A nanobody against a TF-B3 domain protein from Erythranthe guttata

The target is a TF-B3 domain-containing protein from Erythranthe guttata, possibly just one domain of it, and the binder is a 118-residue nanobody. All structures and binding changes here are computed by a structure prediction model, not measured.

Target: MQRAAELLARLEQEYNLPSFVKCMLPSNVSQGFWLHLPKKFCTVNLPNEDTPVVLVDELGREHTTSYLLGRNGLSAGWRAFSMKHKLLKGDLLIFLLTEPCKFKVIHFF

Starting design: QVQLVESGGGLVQPGGSLRLSCVDSRSIVSRSQSNWYRQAPGKERELVAALNIDGGTKYADSVKGRFTISRDNAKNTVYLQMRDLKPEDTAVYYCNLASIRLIPDIPWGQGTQVTVSS

Co-folded model of the target and the binder:
């Protein structure tokens, strides 16, 4: 967590891109595949409606997910992303909003 | 500008060994997660091995038990020791640091070719 906060501070200083970190919980990667996003981030940076959100991995591959406004999170498509990248409890993901409704995702463990 | 240079590839017989090197001119290897990737002809680039700053490792299922990732902080170098090489390991191998991947538009390096053939 501390290293992720350090990286986010650098990202905001150098590139002024909206970002946040998520530490993977069992509900994200093994027991439900639901990814809650920070509410304040979503209110500022995402549309005020259910909308597709694209996750771009470190290899440039695009993964479409469904952002659900009422739950402030990613639903459809998140399970596939998590399984493709073999995410485990405790892994850290940094989400960097590079374009409207498109995040670059960096995986640390 | 970030510069990572891969080397150590070559032509090797099945069952052989190679050690790939990744040198970072800016001395940040010890402070970041290091990843090795590979891309075979006609295939997507894939993660092969990762080494976090605490010494923890992860490997693709296809290389577990055969490949070992390590680093030498004094030389600013990350290594990929490959043993029991198989024809399906033929690919261009790339290294990268996870912290550098946070920087937009950072290009991949040239890579180093590994060819396993009888």
């Amino acid at each position: 967590m501390q290293r992720a906060a350090e990286l986010l501070a650098r990202l905001e200083q150098e590139y002024n891109l909206p970002s946040f970190v998520k530490c993977m919980l069992p509900s994200n990667v093994s027991q439900g595949f639901w990814l809650h996003l920070p509410k304040k981030f979503c209110t500022v940076n995402l549309p005020n409606e259910d909308t597709p959100v694209v996750l771009v991995d470190e290899l440039g591959r695009e993964h479409t997910t469904s952002y659900l406004l009422g739950r402030n999170g990613l639903s459809a498509g998140w399970r596939a992303f998590s399984m493709k990248h073999k995410l485990l409890k405790g892994d850290l993901l940094i989400f960097l909003l590079t374009e409207p409704c498109k995040f670059k995702v960096i995986h640390f463990f | 500008q970030v510069q990572l240079v891969e080397s150590g590839g070559g032509l090797v017989q099945p069952g052989g060994s190679l050690r790939l090197s990744c040198v970072d001119s800016r001395s940040i290897v010890s402070r970041s997660q290091s990843n090795w990737y590979r891309q075979a002809p006609g295939k997507e680039r894939e993660l092969v091995a990762a080494l976090n700053i605490d010494g923890g490792t992860k490997y693709a299922d296809s290389v577990k038990g055969r490949f070992t990732i390590s680093r030498d902080n004094a030389k600013n170098t990350v290594y990929l020791q490959m043993r029991d090489l198989k024809p399906e390991d033929t690919a261009v191998y790339y290294c990268n640091l996870a912290s550098i991947r946070l920087i937009p538009d950072i290009p991949w390096g040239q890579g180093t070719q590994v060819t396993v053939s009888s």

Numbering is sequential along each chain, not by an antibody scheme. In the starting design, Q33 of CDR1 and A50, N52 and K58 of CDR2 gather around the target's last residue, F109. CDR3 lays L102, I103 and P104 over a largely hydrophobic patch that includes target L7, L11 and Y15. Framework residues Y37, R45 and W108 rest against target L59, while E44 and D61 pair with target R61 and K86. Every change below is to the binder.

Against the starting design, N52H likely loses on binding. The asparagine lies against target F109 and hydrogen-bonds to its backbone. The mutant cannot be placed reliably, so any reason is an inference, but a histidine ring may fit poorly where a compact amide sits.

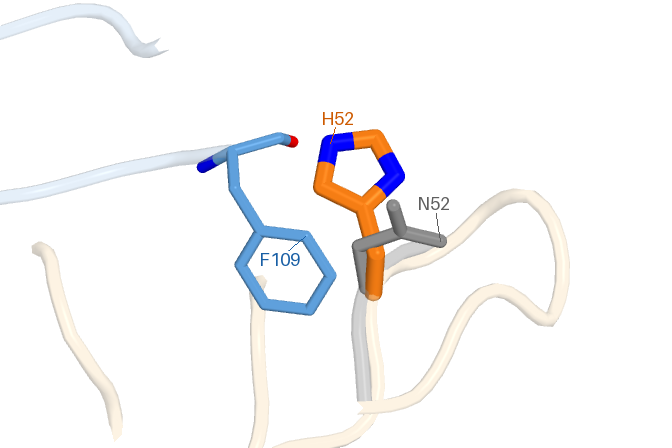
N52H beside target F109, laid onto the earlier pose, with the old side chain gray, the new one orange and target residues blue. The close-ups each come from a single predicted structure, whose polar contacts are dashed; the text follows the consensus of the predictions, so the two can differ.

A50L is worth a look, because it impairs predicted binding. The alanine's methyl group meets target F109, and with leucine the model finds no dependable arrangement. There may be too little room for the extra carbons.

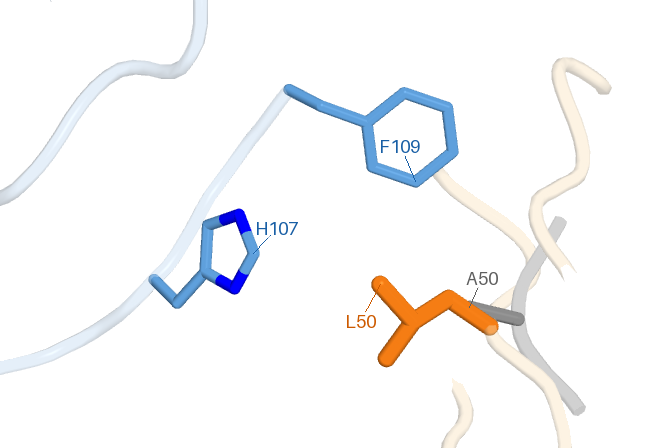
A50L with target H107 and F109.

With I103L, the modelled hold on the target is unchanged. Both isomers lean on target Y15, which suggests that this contact is indifferent to where the side chain branches.

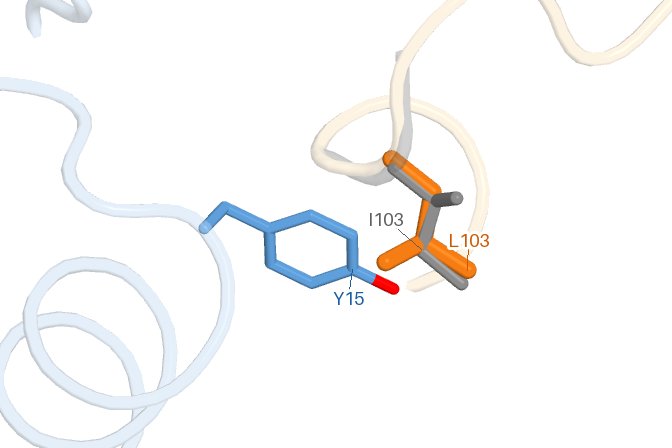
I103L with target Y15.

N52D/I53V may render the binder less potent at binding than the working design, still the starting one. Before, N52 bonds to the target's F109 backbone and I53 touches target R3; afterward, the placement is uncertain. Aspartate lacks the amide's hydrogen-bond donor and valine has a shorter reach, so either could be responsible.

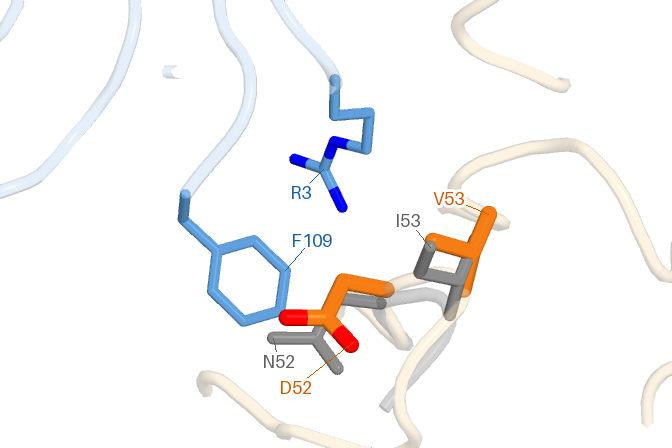
N52D/I53V with target R3 and F109.

Entry for the I103M mutant. Predicted verdict: an equivalent binder. Methionine keeps the contact with target Y15 and adds a backbone hydrogen bond to target K104, to no clear benefit. Three different hydrophobic side chains serve about equally here.

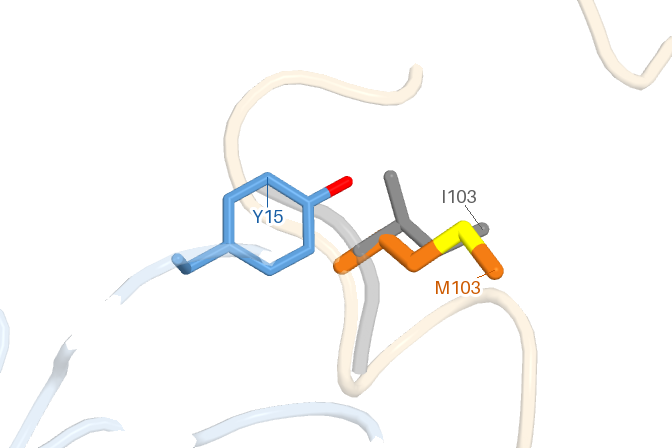
I103M with target Y15.

Against the working design, R101S likely wins on binding. This CDR3 arginine makes a backbone hydrogen bond to target K104 but also brings two positive charges close together. Serine removes that pairing, and its backbone bonds to target Y15 instead. The binder shifts, bringing I100 against target R10 and L11, while binder Y37, D61 and L102 lose their links to target E58, K86 and L11, respectively. Relief of repulsion is a plausible cause, though the new seating may contribute. R101S joins the working design.

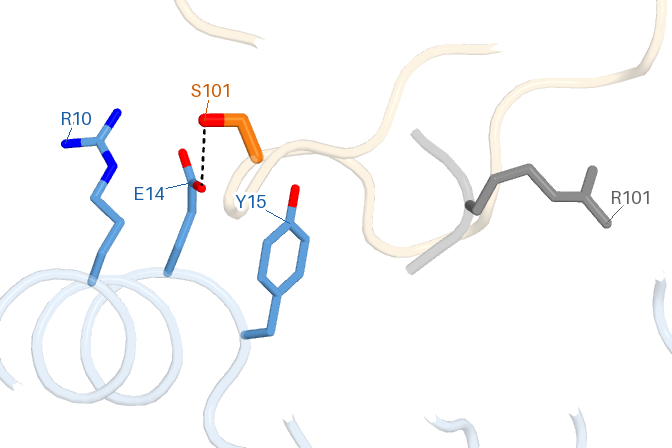
R101S with target R10, E14 and Y15, the old binder laid onto the new pose.

G56I deserves a look, as it impairs predicted binding. In CDR2, glycine only grazes target F109, whereas isoleucine sits against it. The binder moves, however. Y37 regains target E58 and CDR3 picks up target K104 and L7, but I100 leaves target R10, and the salt bridges from binder E44 and D54 to target K84 and R3 break. The added packing apparently fails to repay the rearrangement.

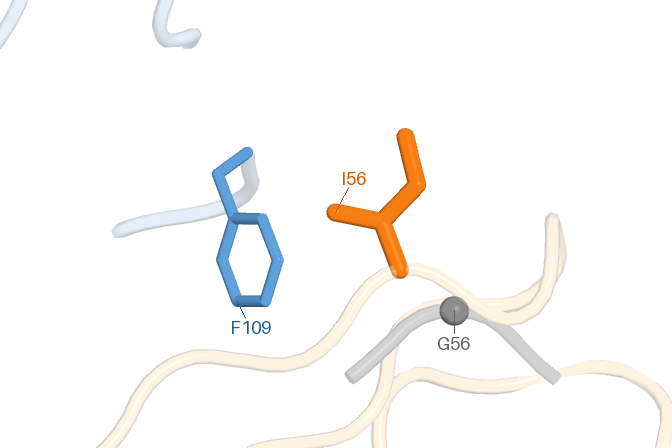
G56I with target F109.

With Q33L/T57S, the modelled hold loosens sharply. In the working design, Q33 lies against target F108 and F109 and hydrogen-bonds to the backbone of target H107 and F109, while T57 only brushes F109. The mutant has no trustworthy placement. Leucine's inability to make those bonds is the natural suspect, but this pair cannot separate the two changes.

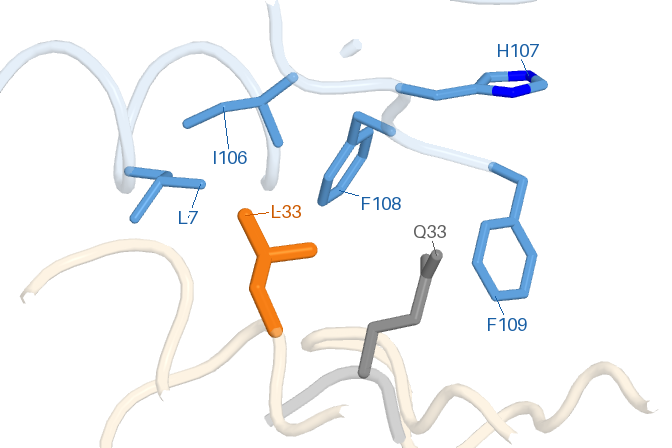
Q33L with target L7, I106, H107, F108 and F109.

K58R may render the binder more potent at binding than the working design. Arginine keeps lysine's salt bridge to target D91 and its contact with F109, and also reaches target L88, although binder I100 slips off target L11. The longer side chain and its flat guanidinium group probably suit a spot that offers both an acid and hydrophobic surface. K58R is carried forward alongside R101S.

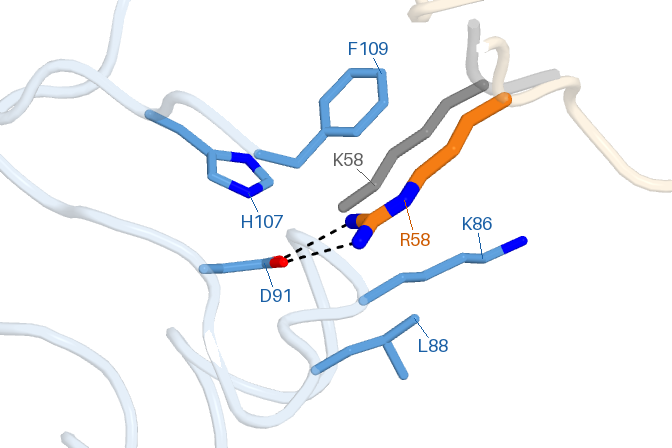
K58R with target K86, L88, D91, H107 and F109.

Entry for the A50Y mutant. Predicted verdict: an impaired binder. Tyrosine touches target H107 as well as F109, so the contacts alone do not explain the loss. Taken with the leucine result, it suggests that this position has room only for something small.

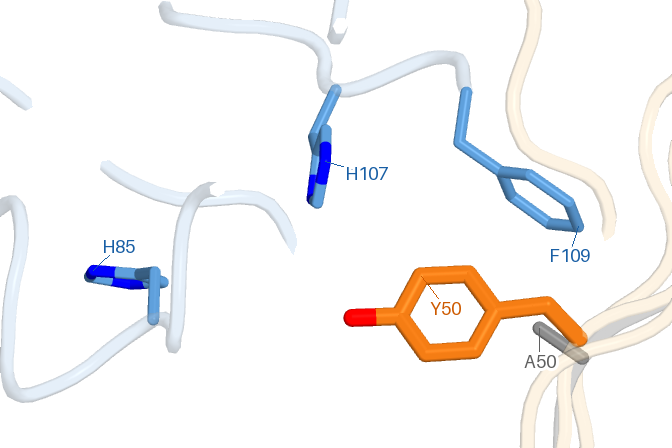
A50Y with target H85, H107 and F109.

Against the working design, P104L likely ties on binding. Proline rests on target Y15; leucine extends to target L17 and K104 too, and the backbone of binder I100 gains a bond to target Y15. The broader contact may be offset by the loss of proline's rigidity. Proline stays.

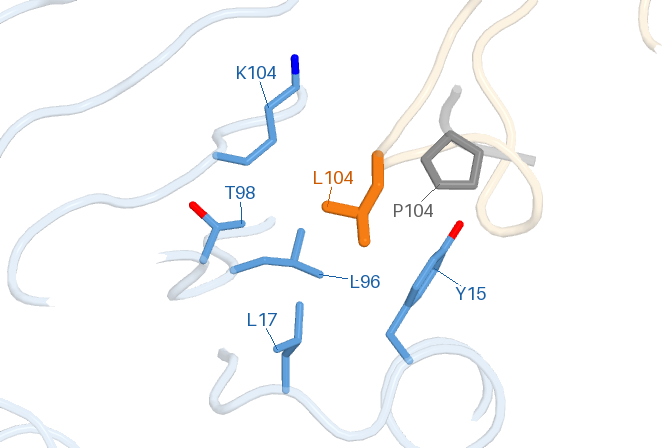
P104L with target Y15, L17, L96, T98 and K104, the old binder laid onto the new pose.

R31N is worth a look, because it doesn't move predicted binding. This CDR1 arginine has no consistent partner, and asparagine merely skims target R10. In CDR3, I100 gains target L11 and F108 and the L102 backbone bonds to target Y15, while P104 leaves that tyrosine. Position 31 seems peripheral, and the change is not kept.

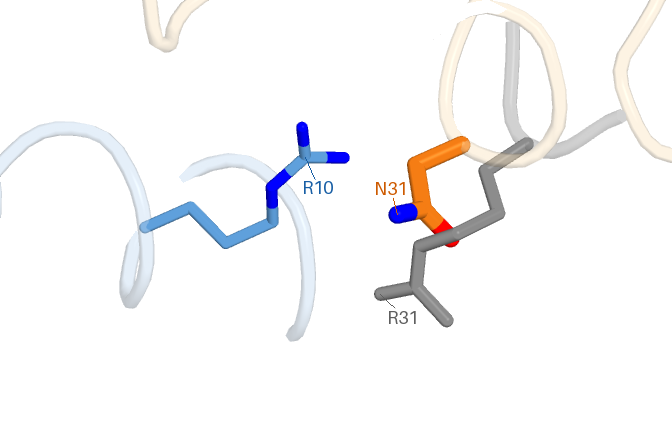
R31N with target R10.

With R58S, the modelled hold loosens greatly. Arginine spans target L88, F109 and D91, and with serine the complex no longer settles into a credible arrangement. A short, neutral side chain cannot supply the salt bridge and presumably gives up much of the packing.

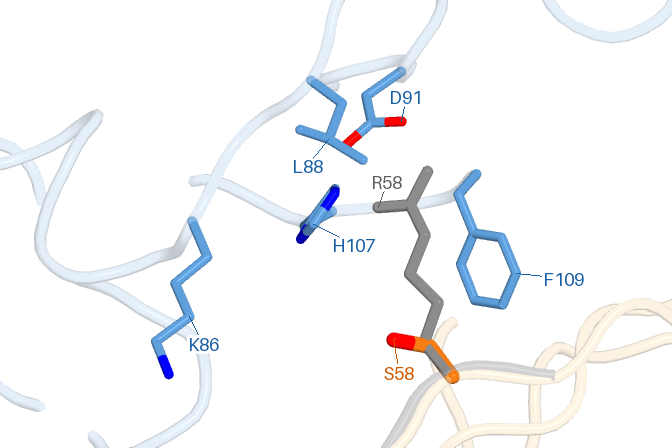
R58S with target K86, L88, D91, H107 and F109, laid onto the earlier pose.

G56N/I100P may render the binder more potent at binding than the working design. Asparagine, like glycine, hardly meets target F109. Isoleucine 100 only skirts target L7, R10 and F108, whereas proline's backbone hydrogen-bonds to R10. The backbone of binder I103 also bonds to target R10, its side chain meets target F108, and binder P104 reaches target L17. Binder Q33 loses its bond to target H107, and D54 its bridge to target R3. Proline may hold CDR3 in a useful shape, but neither change is tested alone. Both enter the working design.

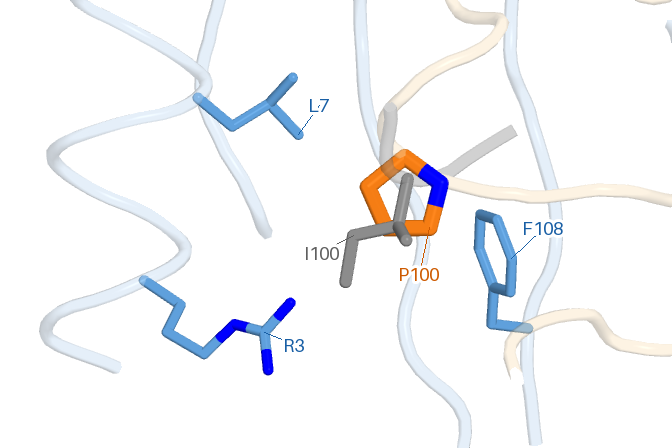
I100P with target R3, L7 and F108.

Entry for the R58A/S101T mutant. Predicted verdict: a greatly impaired binder. Alanine still touches target F109 but gives up L88 and the D91 salt bridge. Threonine's backbone bonds to target Y15, where serine by now only grazes target R10. The binder shifts: Q33 and D54 recover target H107 and R3, and L47 meets target F109, but N52 no longer rests on that residue, and P100 and I103 lose their bonds to target R10. The result echoes R58S, though threonine may share the responsibility.

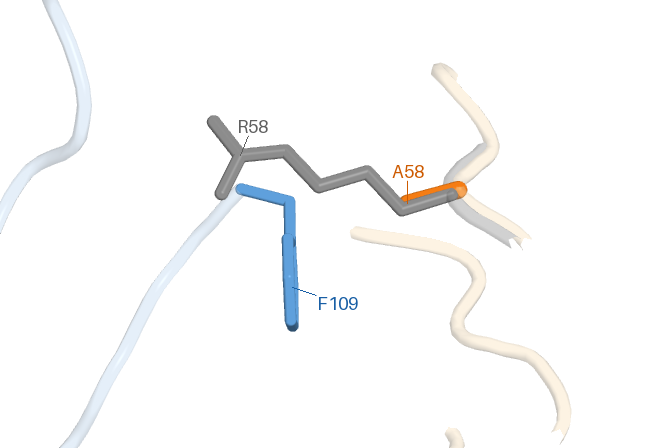
R58A with target F109, the old binder laid onto the new pose.

Against the working design, Q33L on its own likely loses on binding. Leucine keeps glutamine's contacts with target F108 and F109 but drops the hydrogen bond to the F109 backbone. Binder I103 also loses its bond to target R10, and P104 its contact with target L17. Packing alone seems insufficient here, even beside two phenylalanines.

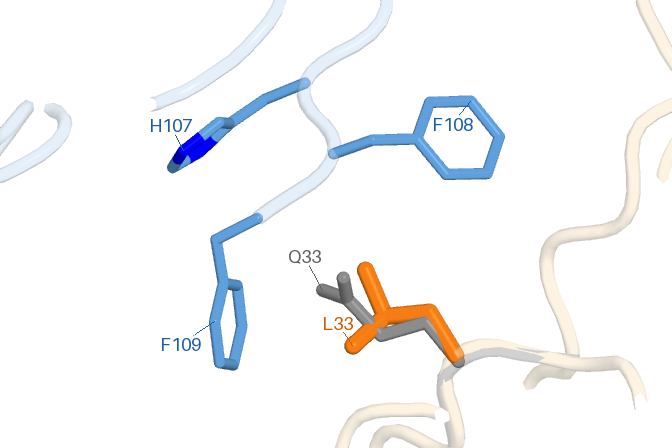
Q33L with target H107, F108 and F109.

The best design overall carries G56N/K58R/I100P/R101S. It is predicted to bind far better than the starting design, and its interface is modelled with confidence.

Final design: QVQLVESGGGLVQPGGSLRLSCVDSRSIVSRSQSNWYRQAPGKERELVAALNIDGNTRYADSVKGRFTISRDNAKNTVYLQMRDLKPEDTAVYYCNLASPSLIPDIPWGQGTQVTVSS

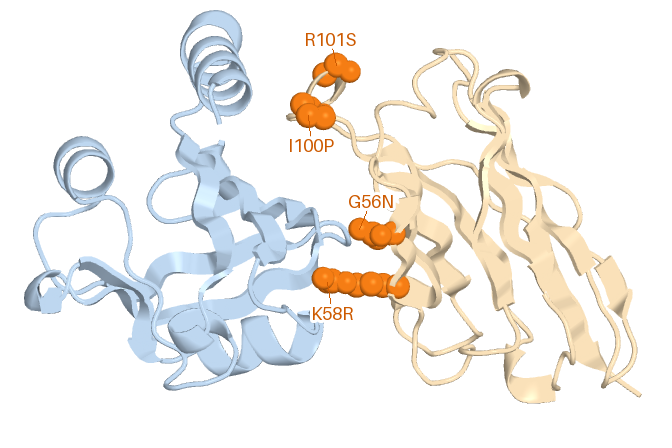
The final complex, with the target pale blue, the binder pale orange and side chains that differ from the start as orange spheres.

The predictions favor a binder that closely surrounds target F108 and F109, with amides at Q33 and N52 bonding to the F109 backbone and a small side chain at A50. Position 58 needs length and positive charge, preferably arginine, to pair with target D91 while covering L88 and F109. In CDR3, they favor serine over arginine at 101, and P100, tested only together with N56, in a loop whose backbone bonds to target R10 and K104. Hydrophobic residues at 103 and 104 cover the patch around target L11, Y15 and L17, and their exact identity mattered little in the designs where they were varied. The framework keeps Y37, R45 and W108 against target L59, and E44 paired with target R61 and K84, though none of these was varied. The changes to avoid are bulk at 50, isoleucine at 56, loss of the amide at 33 or 52, a short neutral residue at 58, and a positive charge at 101 beside target K104.